User: The site on the cell division protein ZapE is mostly helical and mixes acidic and basic side chains with a few aromatic and greasy ones. How does a nanobody suit a surface like that?

The target sequence is: MGNAGRWRWCDLPVPRAVGGIARLSFDELCVAARGAADYLALAQHFHTLFIDNIPRLRTDKRNEAVRFVTLIDALYEHKVKLVASADGEPDALYPAGDGAFEFERTVSRLMEMRAQHYLALPHLGRSD

The starting nanobody is: QVQLQESGGGLVQAGGSLRLTCALSERTLSKYAVGWFRQPPGKEREFVASLNWRSGRTHYTDSVKGRFTISRDNAENTLYLQMNSLKTEDTAVYYCAARKLTEKAGVEGYKYWGQGTQVTVSS

Modelled complex:
């Protein structure tokens, strides 16, 4: 069970957390106005993150796409294990629009995050 | 550990065409983007075009769009740059380069480079 006094949770509530595992929706993470500090806090405190309902983003969803890129960068850099439900494979999530070229790195990171070698890495986070 | 070797450079009249070839030693290119950079005389190395080997997507700098085409031969692990309607400002040393798709797309993300091939466009 998570404890509010154990990690920084500023303006990002994490209502579904058990131990080092947290669960949030795409809307809570990327539609809401979140920033890099929120994603860094998640990546540092949780070794496993469940993300529900990742959509295919239309071309007019650049802000959500940028936030998702920032989130995945934080998770990848801290070796967080990701369990996600999504409307498609990583390469279908934001294939066109402003920032789609930059999104290709996020696609590749998501694909690596499924690989055995990534799943075997220790989390680079904070101890409680 | 990707090794790259360019060929096909030379001297050409303005309005002419050249095809550059880059042979790649890596057997599994699906984790890479491969591209062309150029260094004009007295200038810094600049991006020309790239191809994401996994998706097949291509990107071009504005000054070459419609004139240059990047393509590949998957079976031969070979990247091409077809350069048409060449201009004197296209004169440069052209480099083939590779980056892992998990790296940023800027020049700093490209860790593997060929030795370059000279393209000279005369008026």
């Amino acid at each position: 069970m998570g404890n509010a006094g154990r990690w920084r949770w500023c303006d990002l509530p994490v209502p579904r957390a058990v131990g080092g595992i947290a669960r949030l929706s795409f809307d809570e993470l990327c539609v809401a106005a979140r920033g890099a500090a929120d994603y860094l806090a998640l990546a540092q405190h949780f070794h496993t993150l469940f993300i529900d309902n990742i959509p295919r983003l239309r071309t007019d969803k650049r802000n959500e796409a940028v936030r998702f890129v920032t989130l995945i960068d934080a998770l990848y850099e801290h070796k967080v294990k990701l369990v996600a439900s999504a409307d498609g494979e990583p390469d279908a999530l934001y294939p066109a629009g402003d920032g789609a070229f930059e999104f290709e790195r996020t696609v590749s990171r998501l694909m690596e995050m499924r690989a055995q070698h990534y799943l075997a890495l220790p989390h680079l986070g904070r101890s409680d | 550990q990707v090794q790259l070797q360019e060929s096909g450079g030379g001297l050409v009249q303005a309005g002419g065409s050249l095809r550059l070839t880059c042979a790649l030693s890596e057997r599994t290119l699906s984790k890479y983007a491969v591209g062309w950079f150029r260094q004009p005389p007295g200038k810094e190395r600049e991006f020309v075009a790239s191809l994401n080997w996994r998706s097949g997507r291509t990107h071009y700098t504005d000054s070459v769009k419609g004139r240059f085409t990047i393509s590949r031969d998957n079976a031969e692990n070979t990247l091409y740059l077809q350069m048409n309607s060449l201009k004197t400002e296209d004169t440069a040393v052209y480099y083939c380069a590779a980056r892992k798709l998990t790296e940023k797309a800027g020049v700093e993300g490209y860790k593997y480079w060929g030795q370059g091939t000279q393209v000279t466009v005369s008026s």

Expert: It has to cover the nonpolar patches without burying charges that have no partner. The structures and binding effects here are all computed, not measured, and may be mistaken. Numbering runs sequentially along each chain, without an antibody scheme.

At the start, the binder's CDR2 loop meets target P95, F101, E104, S108 and M111, while CDR3 lies against target F101, S108 and R109. This is the working design until a mutant outranks it.

User: Binder N52 hydrogen-bonds to target E104, binder E103 grazes target R105, and binder G106 has no steady contact. What would you anticipate from N52S, E103A and G106D?

Expert: A predicted decline, with no reliable binding pose. Serine may be too short to reach target E104, but any of the three changes could be responsible.

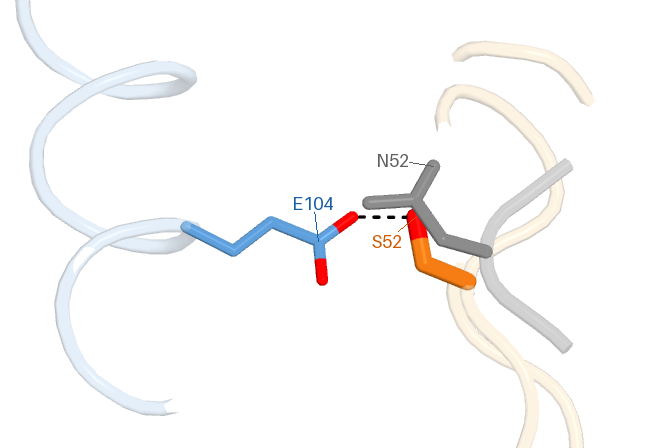
N52S near target E104, with the old side chain gray, the new one orange and target residues blue. Throughout, dashed lines are the polar contacts of just the one model drawn; the text goes by what most predictions agree on, which may be fewer bonds.

User: Would N52L with A105I be expected to bind better or worse? Binder N52 has that hydrogen bond, and binder A105 rests on target F101.

Expert: Worse, in the prediction, and the complex has no dependable arrangement. Leucine cannot hydrogen-bond to target E104, and isoleucine may crowd the phenylalanine ring.

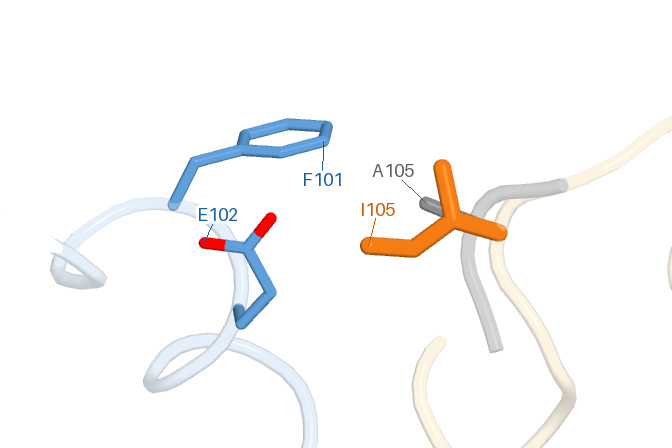
A105I beside target F101 and E102.

User: Binder R54 hydrogen-bonds to target S108 and lies on M111, while binder K104 brushes target R105. Do R54F and K104D make the modelled association less stable?

Expert: No, predicted stability is about the same, so the working design stays. Binder F54 keeps the M111 contact without the hydrogen bond, and binder D104 forms a salt bridge with target R105. A loss and a gain may cancel.

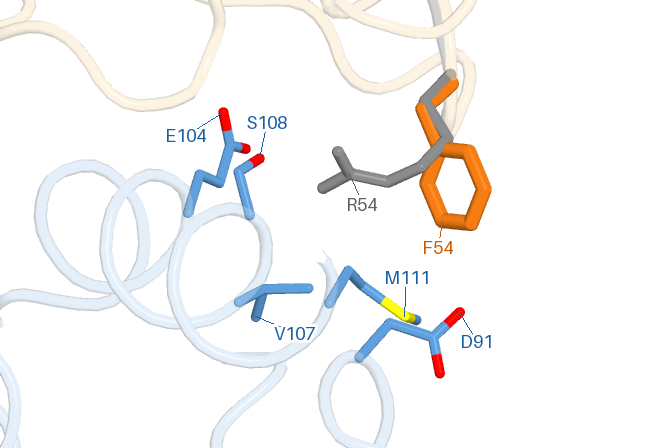
R54F among target E104, V107, S108 and M111.

User: Binder L101 skims target E104, R105 and S108. Binder T102 sits against target S108 and R109, with a backbone hydrogen bond to R109. Should L101P with T102F stick better?

Expert: No, predicted binding gets worse, with no trustworthy pose. Proline could distort the loop, or phenylalanine could be too large for threonine's place.

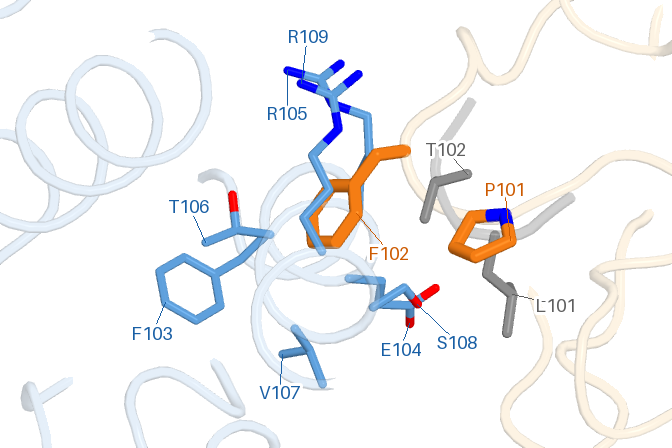
T102F and L101P overlaid on the earlier design's pose, near target R105, S108 and R109.

User: Binder R57 lies on target P95, hydrogen-bonds to its backbone and forms a salt bridge with target E104, the partner of binder N52. Do N52S and R57I make a stronger predicted partner?

Expert: No, a weaker one is predicted, without a settled pose. Isoleucine can make neither of arginine's polar contacts, so together the changes may leave target E104 unpaired.

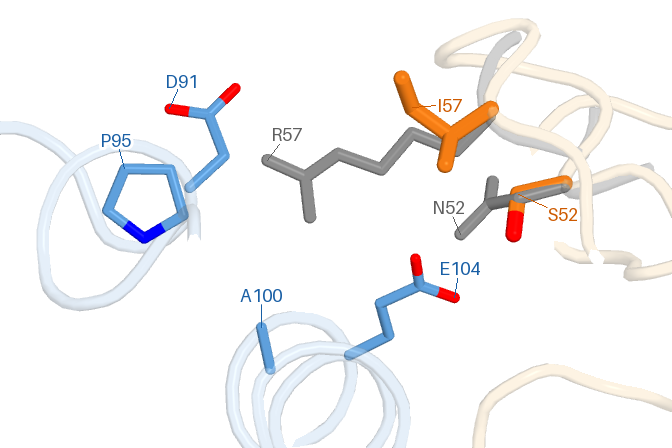
R57I and N52S overlaid on the earlier design's pose, near target P95 and E104.

User: What would you expect from L101F and T102D, replacing the binder's lightly touching leucine and the threonine against target S108 and R109?

Expert: Computed binding declines, and the nanobody cannot be placed with confidence. Aspartate might seem suited to target R109, but burying a charge is costly. The added ring could also be at fault.

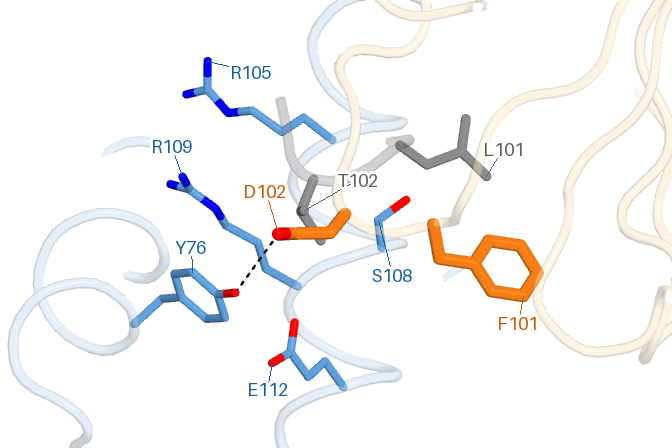
T102D and L101F near target Y76, S108 and R109.

User: Binder E103 and K104 both only graze target R105. Would E103D with K104Y fare better or worse?

Expert: Better, by prediction, and it becomes the working design. Binder Y104 lies against target R105 and hydrogen-bonds to D73. Binder D103 still makes little contact, and binder R54 loses its bond to target S108. Tyrosine plausibly helps by offering a flat face to the arginine and a hydroxyl to the acid, though this pair does not isolate it.

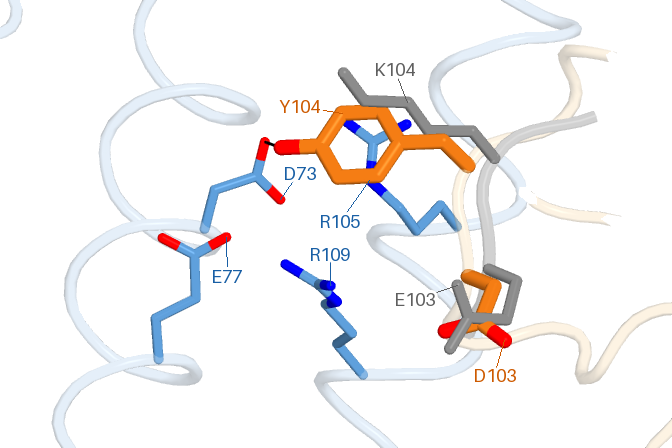
K104Y and E103D near target D73, E77 and R105.

User: Now binder N52 only brushes target E104, binder L101 skims target R105 and S108, and binder T102 nestles against target Y76, S108 and R109. Do N52H, L101A and T102V destabilize the modelled complex?

Expert: No, it is predicted to be more stable, and all three carry forward. Binder H52 presses on target F101 and E104, binder A101 stays peripheral, and binder V102 keeps threonine's contacts, including the backbone bond. Binder R54 gains salt bridges to target D91 and E104, and binder S55 a hydrogen bond to E104, while binder A105 leaves target F101.

Valine has threonine's shape without the hydroxyl, which may suit a sheltered spot, and histidine adds surface while staying polar. The credit cannot be divided.

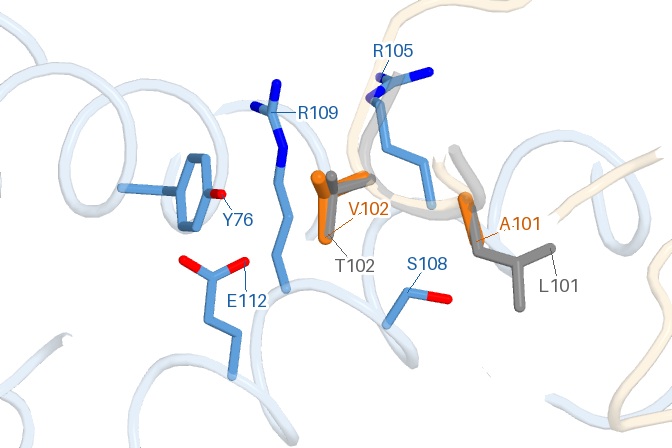
T102V and L101A near target Y76, S108 and R109.

User: In this design, binder Y104 lies on target R105 and hydrogen-bonds to E77. Is Y104P expected to stick better?

Expert: No, it worsens predicted binding. Proline hardly reaches target R105 and loses the hydrogen bond, and binder R57 slips off target F101. This lone change suggests that tyrosine matters, although proline may also strain the loop.

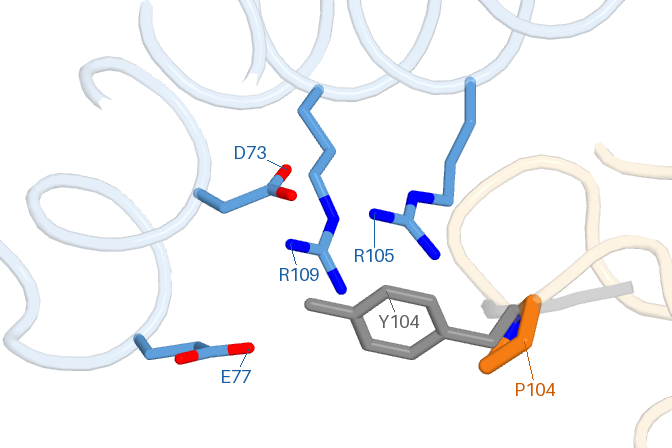
Y104P near target D73, E77 and R105.

User: Binder S50 grazes target F101. Binder R57 touches target A100 and F101, bonds to the P95 backbone and pairs with E104. Binder Y104 contacts target E77 and R105. Do S50D, R57L and Y104I make a stronger predicted partner?

Expert: No, a far weaker one is predicted, with no credible pose. Both loops lose polar groups that met the target, and the new acid may be unwelcome near target E104.

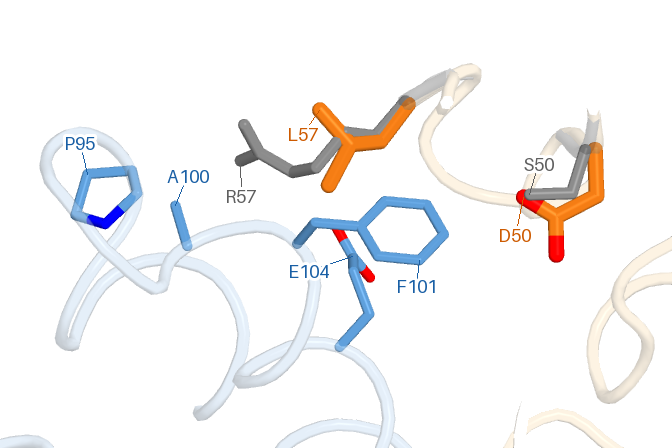
R57L and S50D overlaid on the earlier design's pose, near target P95, F101 and E104.

User: Binder R54 has salt bridges to target D91 and E104 and rests on M111, while binder K100 has no steady contact. What do you anticipate from R54M and K100P?

Expert: A predicted improvement, making this the working design. Binder M54 keeps only the M111 contact, and binder P100 has no steady partner. Binder H52 now meets target V107 and hydrogen-bonds to S108 and the E104 backbone. Binder H52 and R57 leave target F101, and binder S55 loses its bond to target E104.

Those salt bridges seem dispensable. Methionine may let the histidine settle, or proline may stiffen CDR3.

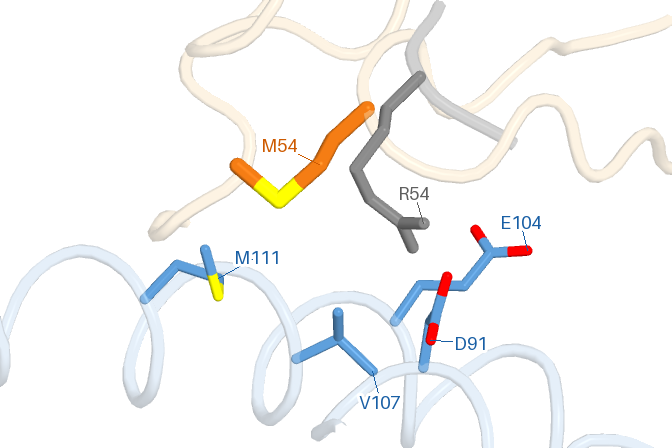
R54M among target D91, E104, V107 and M111.

User: Binder R57 now lies on target P95 and bonds to the D91 backbone. Binder Y104 lies on target R105 and bonds to both D73 and E77. Would R57S with Y104K do better or worse?

Expert: Worse, as computed. Binder S57 touches only target E104, and binder K104 keeps the R105 contact but bonds to neither acid. Serine probably lacks reach, and a positive charge apparently cannot stand in for tyrosine.

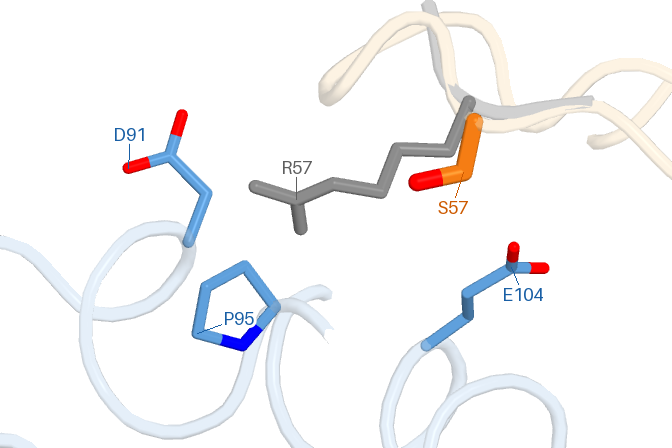
R57S near target D91, P95 and E104.

User: Binder R99 has no steady contact, and binder D103 just brushes target R105. Do R99L and D103I make the modelled association less stable?

Expert: Yes, far less stable in the prediction, with no reliable pose. The old contacts do not explain this. These charged residues may help shape CDR3.

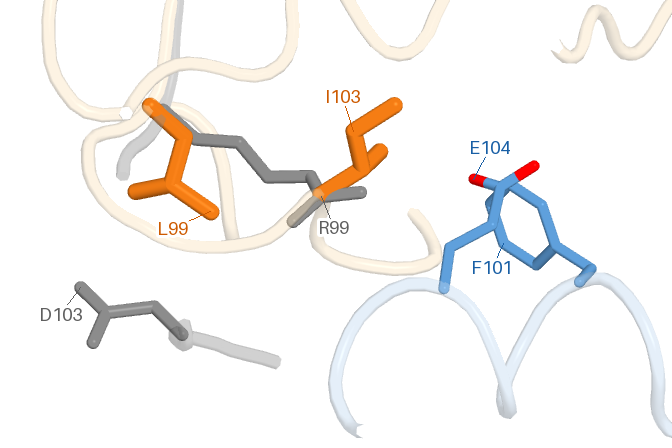
D103I and R99L overlaid on the earlier design's pose, near target F101 and E104.

User: Binder A101 skims target R105 and S108, and binder Y104 bonds to target D73 and E77. Should A101H with Y104D stick better?

Expert: No, predicted binding is much worse, and no pose is convincing. Aspartate at binder 104 was tolerated in an earlier mutant, but there it replaced a loosely held lysine. Here it removes tyrosine's contacts and may repel the two acids, while histidine could add crowding.

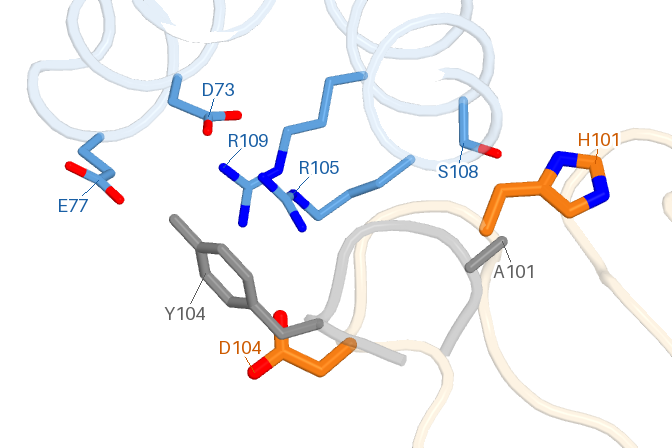
Y104D and A101H near target D73, E77, R105 and S108.

User: Replacing that same alanine and tyrosine, do A101P and Y104I give the target a stronger predicted partner?

Expert: No, the prediction is a much weaker one, with no firm placement. Isoleucine has neither ring nor hydroxyl, and proline at binder 101 may bend the loop unfavorably.

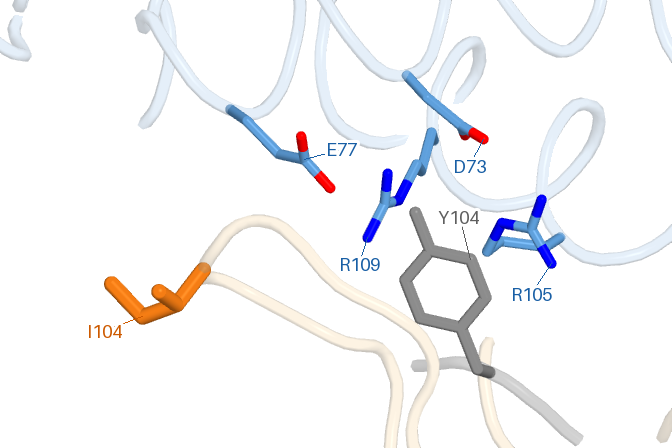
Y104I overlaid on the earlier design's pose, near target D73, E77 and R105.

User: Binder R57 contacts target D91 and P95, and binder V102 fits against target Y76, S108 and R109. What would you expect from R57D and V102M?

Expert: A steep predicted decline, without a dependable pose. Aspartate puts negative charge near target D91 and E104, and methionine may overfill valine's space.

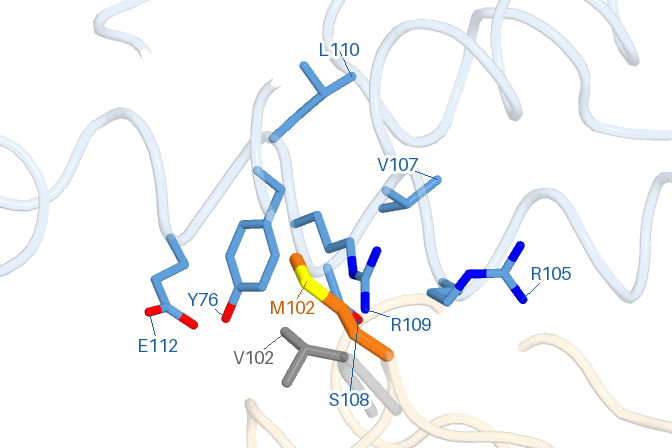
V102M overlaid on the earlier design's pose, near target Y76, S108 and R109.

User: Binder G109 has no steady target contact. Would G109S be expected to bind better or worse?

Expert: Better, in the prediction, so it is kept. Serine has no steady contact either, so the contacts offer no explanation. Replacing a flexible glycine may steady CDR3.

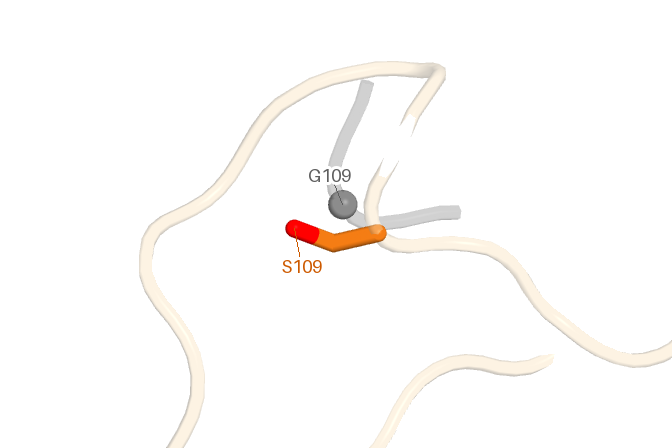
G109S, with no target residue close enough to be drawn.

User: Which design is best overall, and what does this target want?

Expert: The best carries N52H, R54M, K100P, L101A, T102V, E103D, K104Y and G109S. It is predicted to bind far better than the start, though confidence in its interface is only moderate.

Its sequence is: QVQLQESGGGLVQAGGSLRLTCALSERTLSKYAVGWFRQPPGKEREFVASLHWMSGRTHYTDSVKGRFTISRDNAENTLYLQMNSLKTEDTAVYYCAARPAVDYAGVESYKYWGQGTQVTVSS

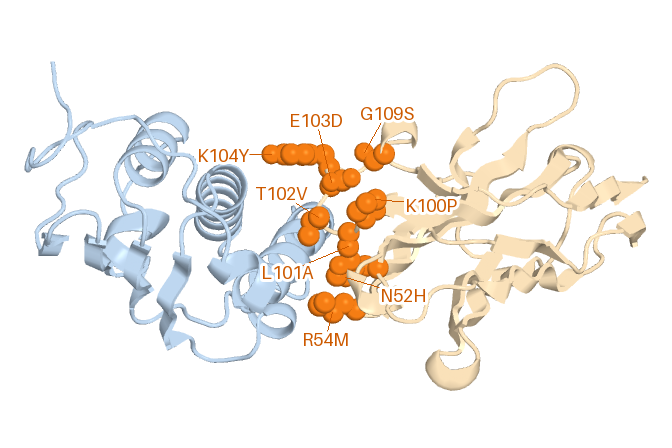
The whole final complex, with the target pale blue, the binder pale orange and side chains that differ from the start as orange spheres.

In CDR3, the predictions favor tyrosine at binder 104, lying on target R105 and bonding to D73 and E77, and a compact branched residue such as valine at binder 102, against target Y76, S108 and R109. In CDR2, they favor histidine at binder 52 for target E104, V107 and S108, methionine at binder 54 for target M111, and a long, basic arginine at binder 57 for target D91, P95 and E104. Binder H59 and A105 cover target F101.

Most changes came in groups, so the cautions are tentative. The predictions argue against replacing binder R57 or Y104, placing bulk or acid at binder 102, putting rings or proline at binder 101, and making binder R99 and D103 greasy together, even though that pair hardly touches the target.